Q: The target is the glycerol operon regulatory protein from Amycolatopsis: MREPLGGRGVLEGAFALLEALNEHGGQAGLTQLVRATGLPKTTVHRLLEQLADLGAVERADRNYRIGSRVFRLGRFWQPELRDLAKEWLPVLSARMRVSLVLVVPREGRALVAAGAVLPSDDVPVWPGSPLPPGTAAGRLLAAHHAALAEPDADALEIRSAGYAAESETITAGLGCAAVGIRTPDGRVGAALAAVLPARRDPLSAVAGLARTARSFSAALAEYSQPNRAG

The starting binder is a nanobody, numbered sequentially along its chain: QVQLQESGGGLVQPGGSLRLSCAASGFTVSDHNMYWVRQAPEKGLEWVSTILGSSGRTYYKDSVKGRFTVSRDNAKNTLYLQMNSLKPEDAAQYYCAAVFDEGDIYNEYRGQGTQVTVSS

Predicted starting complex, target first:
Amino acid sequence: MREPLGGRGVLEGAFALLEALNEHGGQAGLTQLVRATGLPKTTVHRLLEQLADLGAVERADRNYRIGSRVFRLGRFWQPELRDLAKEWLPVLSARMRVSLVLVVPREGRALVAAGAVLPSDDVPVWPGSPLPPGTAAGRLLAAHHAALAEPDADALEIRSAGYAAESETITAGLGCAAVGIRTPDGRVGAALAAVLPARRDPLSAVAGLARTARSFSAALAEYSQPNRAG
Amino acid sequence: QVQLQESGGGLVQPGGSLRLSCAASGFTVSDHNMYWVRQAPEKGLEWVSTILGSSGRTYYKDSVKGRFTVSRDNAKNTLYLQMNSLKPEDAAQYYCAAVFDEGDIYNEYRGQGTQVTVSS
């Protein structure tokens, strides 16, 4: 149940509108946004004008779209991970012939930070996308982060084995495997997941993923050194 | 529009050579990581070779090292795969591919492929 607008309600309303734009492919009309947010039309119109004045929204004919300010501010989300992913994911995906997804635990969810997607895998992910908790990446992160799920026997097995895997549990025709990436604080702060056709054993990707994750973790530690020139 | 067109395949005897070409349009080959992958009958796609866009550094699958050479001609916007000492196990449909950064999602685009057949 969404709470009524109060002292923080303007901010919640503004972000609800930005989320609604995202859910409509980055562009939507006033009527669509009223319907998607459940806010009064006059409130939606007022907030959109304020967001437009701030550059967070832009008018596109009779529609509204995500503004350049949102794009500019978003470029610093997870910059170390995203910089390393740009360098490593496409090369590793090509060598392994699997789609790769880098996932972080944020906002009580497993969110996609980056990916390298092969055309045959049809993996519909975007940066910031939440993953279902039953995915290999979701289960791996949940095993290391109580905010995502309560510990259970699955979490204990995943921590012991160092990976999670599933085949056709979420999507028919696809399987996945995931391993942990250690962030500089020493925790498993991200997951590297492979998505592959179900006819391939997802366990076949685990050794390559584990080697990659170790190298990625080491690179993150070096990236975070205090004397790094920037 | 991004397009990749492979050519140069054919029938060759064991020990022979072929040179595959991949003509690219809609982008500059030296700006992207480019790959050769192959698919034999009843097998999945197999990575063969990479050339990095920025550095031009090359990498090869172990079974083709020393026999295959990937290169590019930036003036012709074309990627090449020189295949020497061909073996029956090299017979496959060969594809070139390029990777595009679409907002931290790195999407692979492939051509239609060209057939390499190795027979005694």

A: All structures and outcomes here are computed predictions about the interface, not measurements.

Q: Suppose the binder carries Y106W/E108I. Gain, loss, or no real change in binding?

A: A large predicted loss. In the binder's CDR3 loop, Y106 lies against target K86, P90 and A116, while E108 forms a salt bridge with target R97. The variant has no reliable placement on the target. The bulkier ring, the lost charge or both could be responsible.

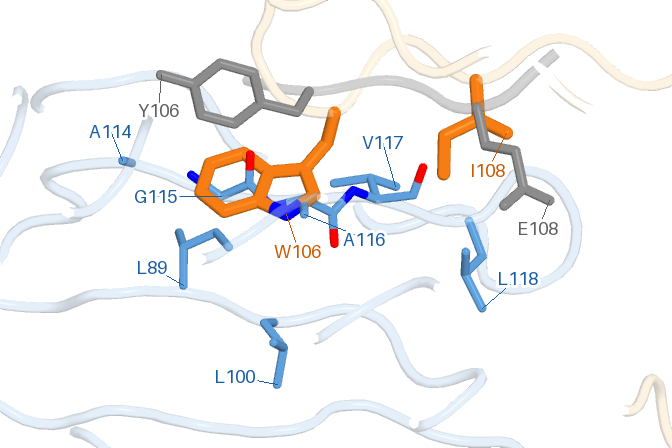
Y106W/E108I overlaid on the earlier pose near target A114 to L118, with old side chains gray, new ones orange and target residues blue. Here and below, any dashes link polar atoms that lie close in one sampled model; some don't hold up in repeat predictions, and the text doesn't count them.

Q: Which direction does binding move with N107S/E108M?

A: Sharply downward in the prediction, with no dependable pose. Binder N107 only grazes target V117, whereas methionine at 108 cannot keep the salt bridge. That makes E108M the likelier cause, though the pair doesn't isolate it.

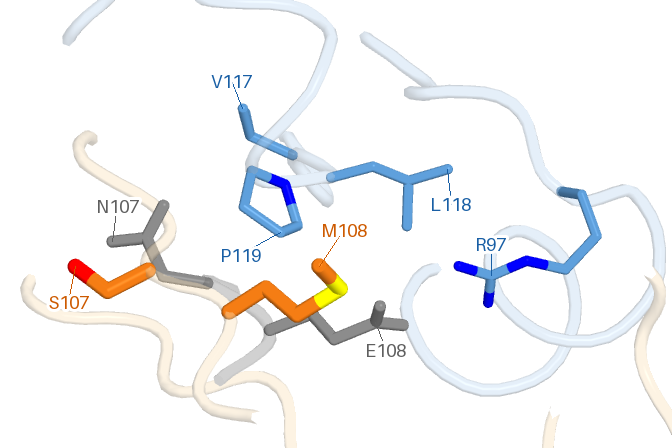
N107S/E108M overlaid on the earlier pose, with target R97, V117, L118 and P119.

Q: Say whether D101N raises binding.

A: It doesn't; predicted binding falls steeply. Binder D101 just brushes target K86, yet its neutral counterpart leaves the complex uncertain. Attraction to that lysine may matter, but so faint a contact doesn't explain the drop.

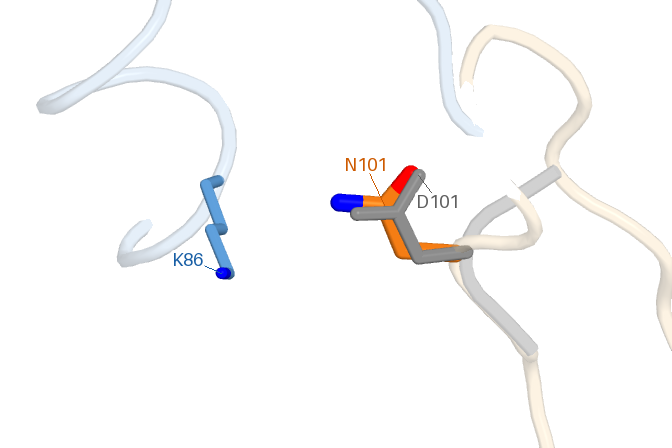
D101N overlaid on the earlier pose, beside target K86.

Q: Does Y35E/I105P leave binding unchanged?

A: No, modelled binding goes far down, and no clear pose emerges. Binder Y35 hydrogen-bonds to the backbone of target P90, and binder I105 nestles among target G115, V117 and V125 to P127. Proline might distort CDR3's backbone pairing with the target, but the two effects can't be separated.

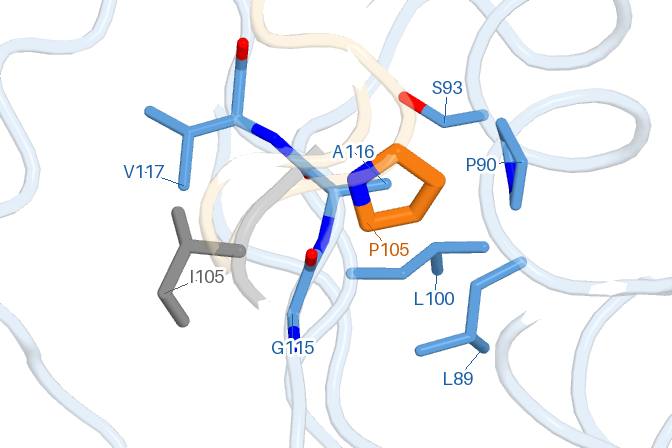
I105P overlaid on the earlier pose, with target residues including P90, G115 and V117.

Q: Is binding preserved, improved, or reduced following D104G?

A: Improved, by prediction. Binder D104 gives up a salt bridge with target R82 and contact with A114, while glycine keeps the backbone hydrogen bond to target G115. Its flexibility may let the loop settle better along that strand. This variant becomes the parent sequence, the base for further changes.

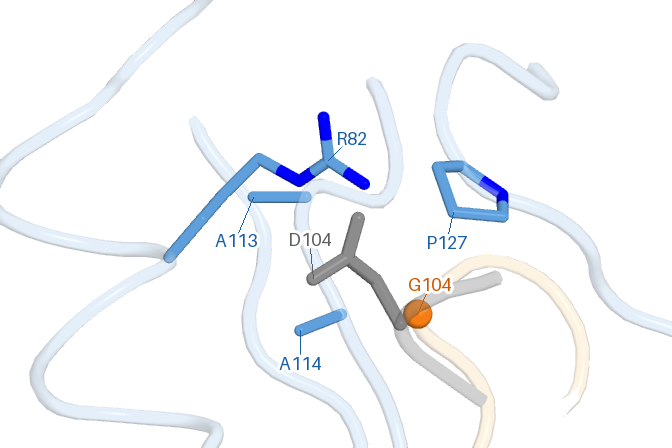
D104G, with target R82, A113, A114 and P127.

Q: Say I105Q goes into the binder. Gain, loss, or no real change?

A: A predicted loss. Glutamine adds a hydrogen bond to the backbone of target V125 but loses isoleucine's contacts with target A114, G115 and P127. On this nonpolar patch, close fit seems worth more than the extra bond.

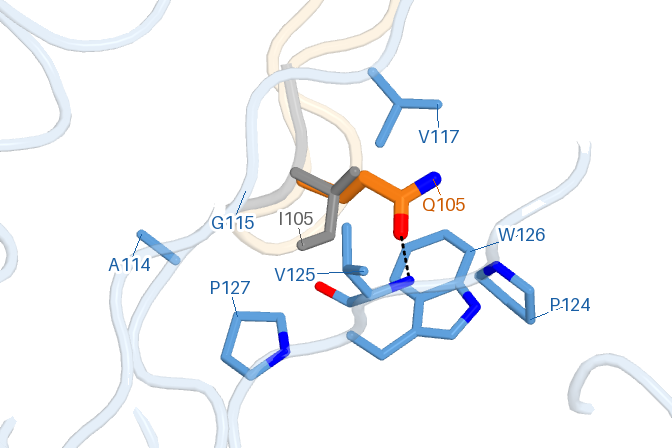
I105Q, with target A114, G115, V117 and P124 to P127.

Q: Which way does binding move with I105T/E108V?

A: Far downward, as computed, and the binder's placement becomes unclear. Threonine offers the target's nonpolar patch less surface, and valine cannot pair with the charge of target R97. Either could account for it.

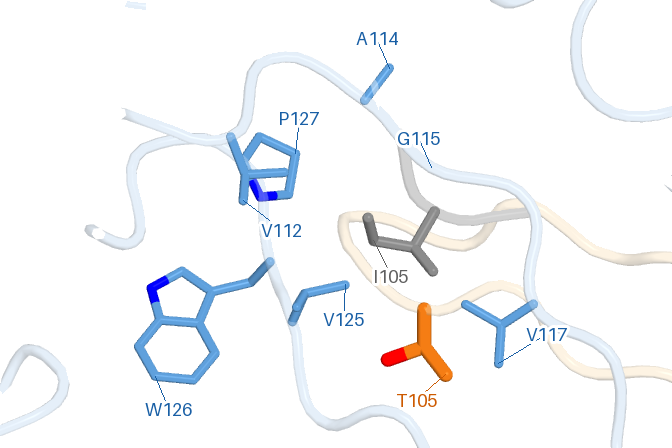
I105T overlaid on the earlier pose, with target residues including V117, W126 and P127.

Q: Does G104D/E108L raise binding?

A: It doesn't; expected binding drops heavily, with no trustworthy pose. Restoring D104 makes this the starting binder plus E108L. Since the start does dock, leucine appears unable to replace the glutamate facing target R97.

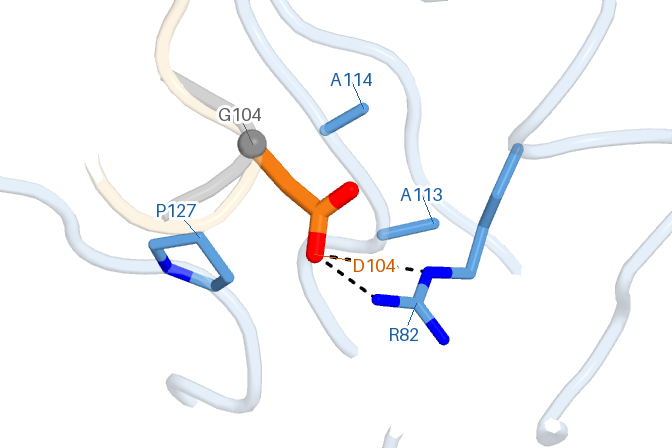
G104D, with target R82, A113, A114 and P127.

Q: Does I105T alone leave binding unchanged?

A: No, predicted binding goes far down. Isoleucine's broad contact around target V117 and W126 gives way to an unresolved interface, even with binder E108 intact. Threonine is probably too small and polar for the site.

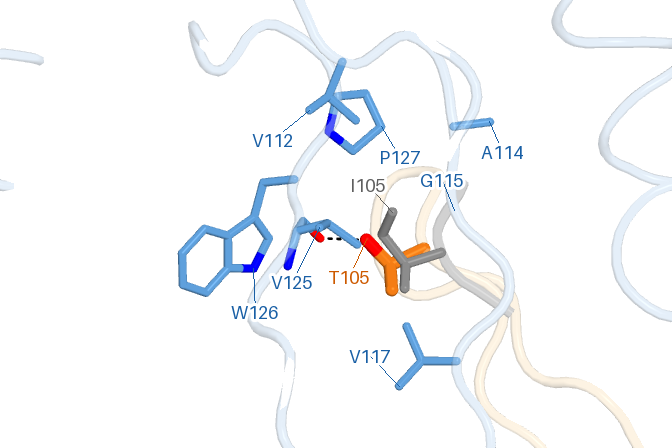
I105T, with target residues including A114, V117, V125 and W126.

Q: Is binding preserved, improved, or reduced after Y106F?

A: Reduced, in the model. Phenylalanine keeps tyrosine's contacts and adds target A85 and L89, but binder E108 loses its backbone hydrogen bond to target V117 and its contact with L118. Without the hydroxyl, the ring may sit differently and pull the loop out of line.

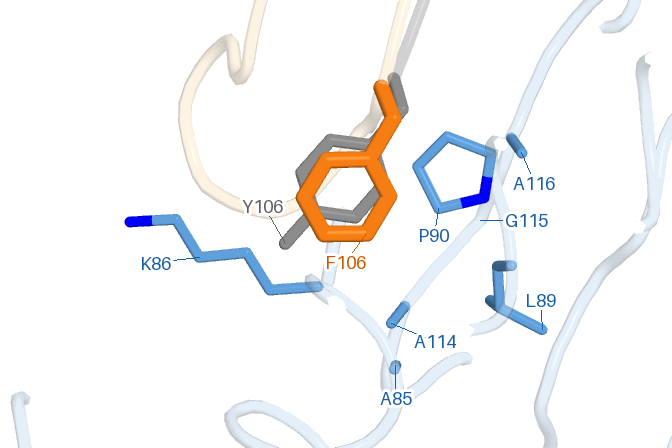
Y106F, with target residues including A85, K86, L89 and P90.

Q: Suppose the binder takes Y59F/E102D. Gain, loss, or no real change?

A: A predicted gain. Binder position 59, in CDR2, sheds a hydroxyl, and the acid at 102, in CDR3, shortens. Neither touches the target consistently before or after, so the contacts offer no explanation. Both changes join the parent sequence.

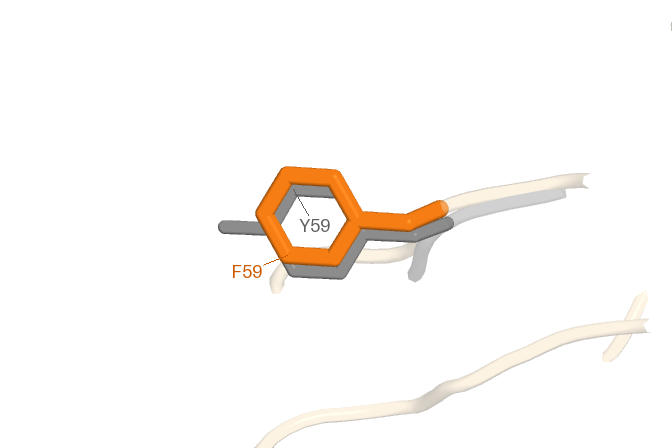
Y59F, with no target residue near enough to draw.

Q: Which direction does binding take with N33W/I105M?

A: Downward, as predicted. In the binder's CDR1, N33 only skims target P90 and V91, whereas tryptophan rests against both and E87. Methionine at 105, however, loses target A114, V117 and V125. That loss may outweigh the new contacts, though neither change is isolated.

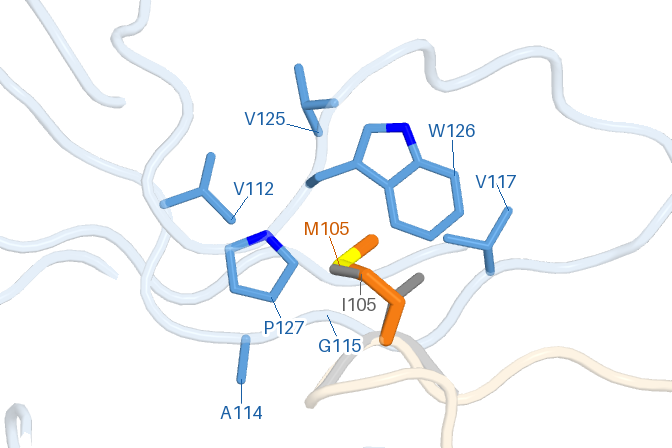
I105M, with target residues including A114, V117, V125 and W126.

Q: Say whether N107D raises binding.

A: It doesn't; computed binding is much lower, and the docking becomes doubtful. Binder N107's marginal contact with target V117 doesn't explain this. Aspartate is nearly the same size, so negative charge, right beside binder E108, is a plausible cause.

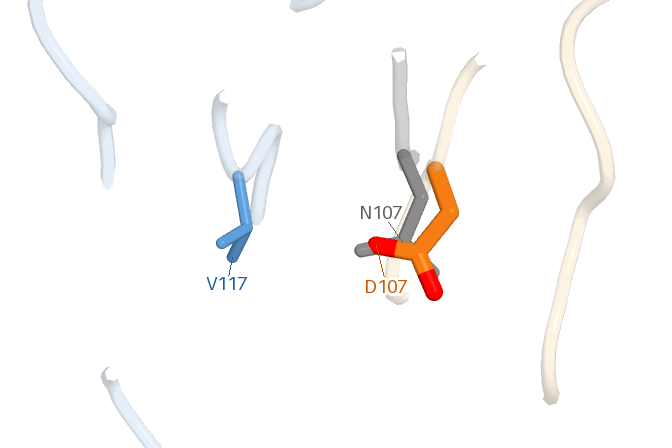
N107D, beside target V117.

Q: Does G104E/E108D leave binding as it is?

A: No, predicted binding goes down greatly, without a settled pose. Aspartate at 108 keeps the charge but may be too short to reach target R97, while glutamate at 104 removes glycine's flexibility. Their shares of the loss are unknown.

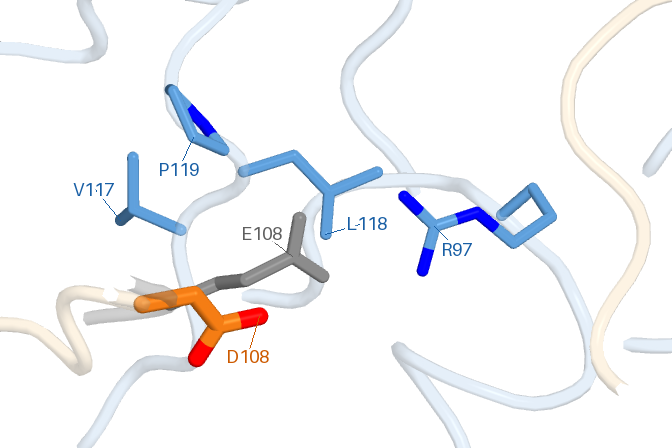
E108D overlaid on the earlier pose, with target R97, V117, L118 and P119.

Q: Is binding preserved, improved, or reduced following E108Q?

A: Greatly reduced in the prediction, with no convincing fit to the target. Glutamine has nearly glutamate's shape but no charge, which points to the salt bridge with target R97 as what this position needs.

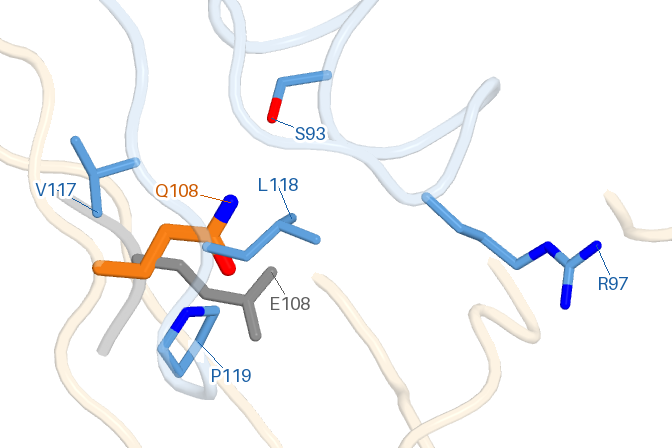
E108Q, with target S93, R97, V117, L118 and P119.

Q: Say the binder carries N107R. Gain, loss, or no real change?

A: A modelled gain. Arginine keeps the light touch on target V117 and reaches V125 too, though only faintly. Those contacts explain little, but given the loss with aspartate, positive charge or greater reach may help. N107R enters the parent sequence.

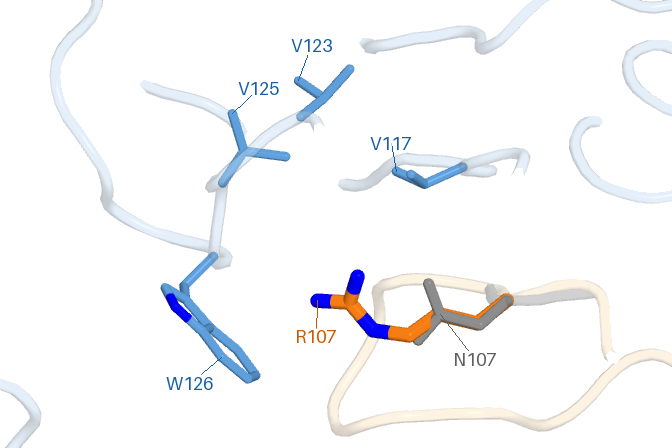
N107R, with target V117, V123, V125 and W126.

Q: Which direction does binding move with Y35D/G103Y?

A: Upward, by prediction. Binder G103 scarcely meets target R82, whereas Y103 hydrogen-bonds to it through its own backbone. Binder R107 also gains a hydrogen bond to the backbone of target V125. Meanwhile, binder position 35 loses most of its contact with target A94, and binder V99 leaves target P90. CDR3 seems to shift, though neither change can be credited alone. Both are kept.

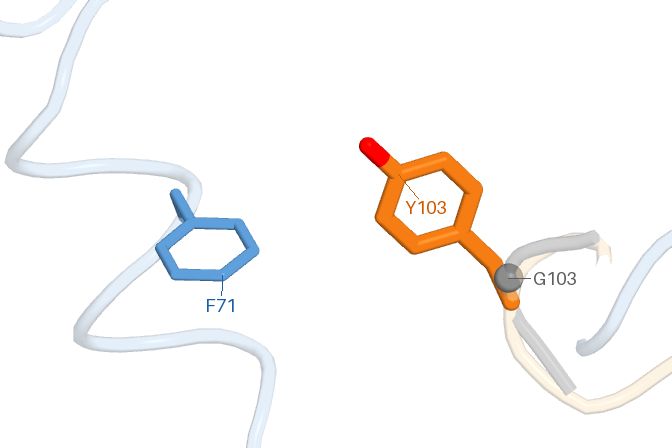
G103Y, with target F71.

Q: Which design comes out best overall?

A: The one carrying Y35D/Y59F/E102D/G103Y/D104G/N107R, predicted to bind far better than the start, with a confidently modelled interface: QVQLQESGGGLVQPGGSLRLSCAASGFTVSDHNMDWVRQAPEKGLEWVSTILGSSGRTFYKDSVKGRFTVSRDNAKNTLYLQMNSLKPEDAAQYYCAAVFDDYGIYREYRGQGTQVTVSS

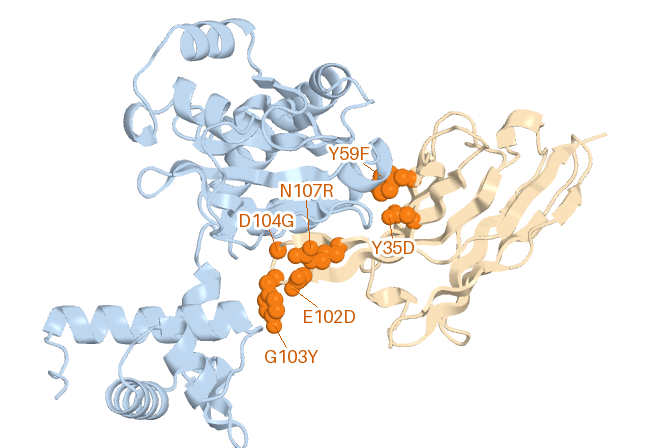
The whole final complex, with the target pale blue, the binder pale orange and side chains that differ from the start as orange spheres.

Q: What does this target want from a binder?

A: The predictions favor a CDR3 that pairs backbone to backbone with the target strand at G115 and V117, through binder positions 104, 106 and 108. Three binder side chains carry the interface: isoleucine at 105 for the nonpolar patch around target W126, tyrosine at 106 against target K86 and P90, and glutamate at 108 for target R97. The binder's framework adds V37 against target R97 and W47 against target A94 and R95.

Around that core, they favor glycine at binder position 104 and arginine at 107, with Y59F/E102D and Y35D/G103Y supported only as pairs. They disfavor neutralizing the binder's E108 or D101, putting a polar residue at 105, removing the hydroxyl at 106, or placing aspartate at 107.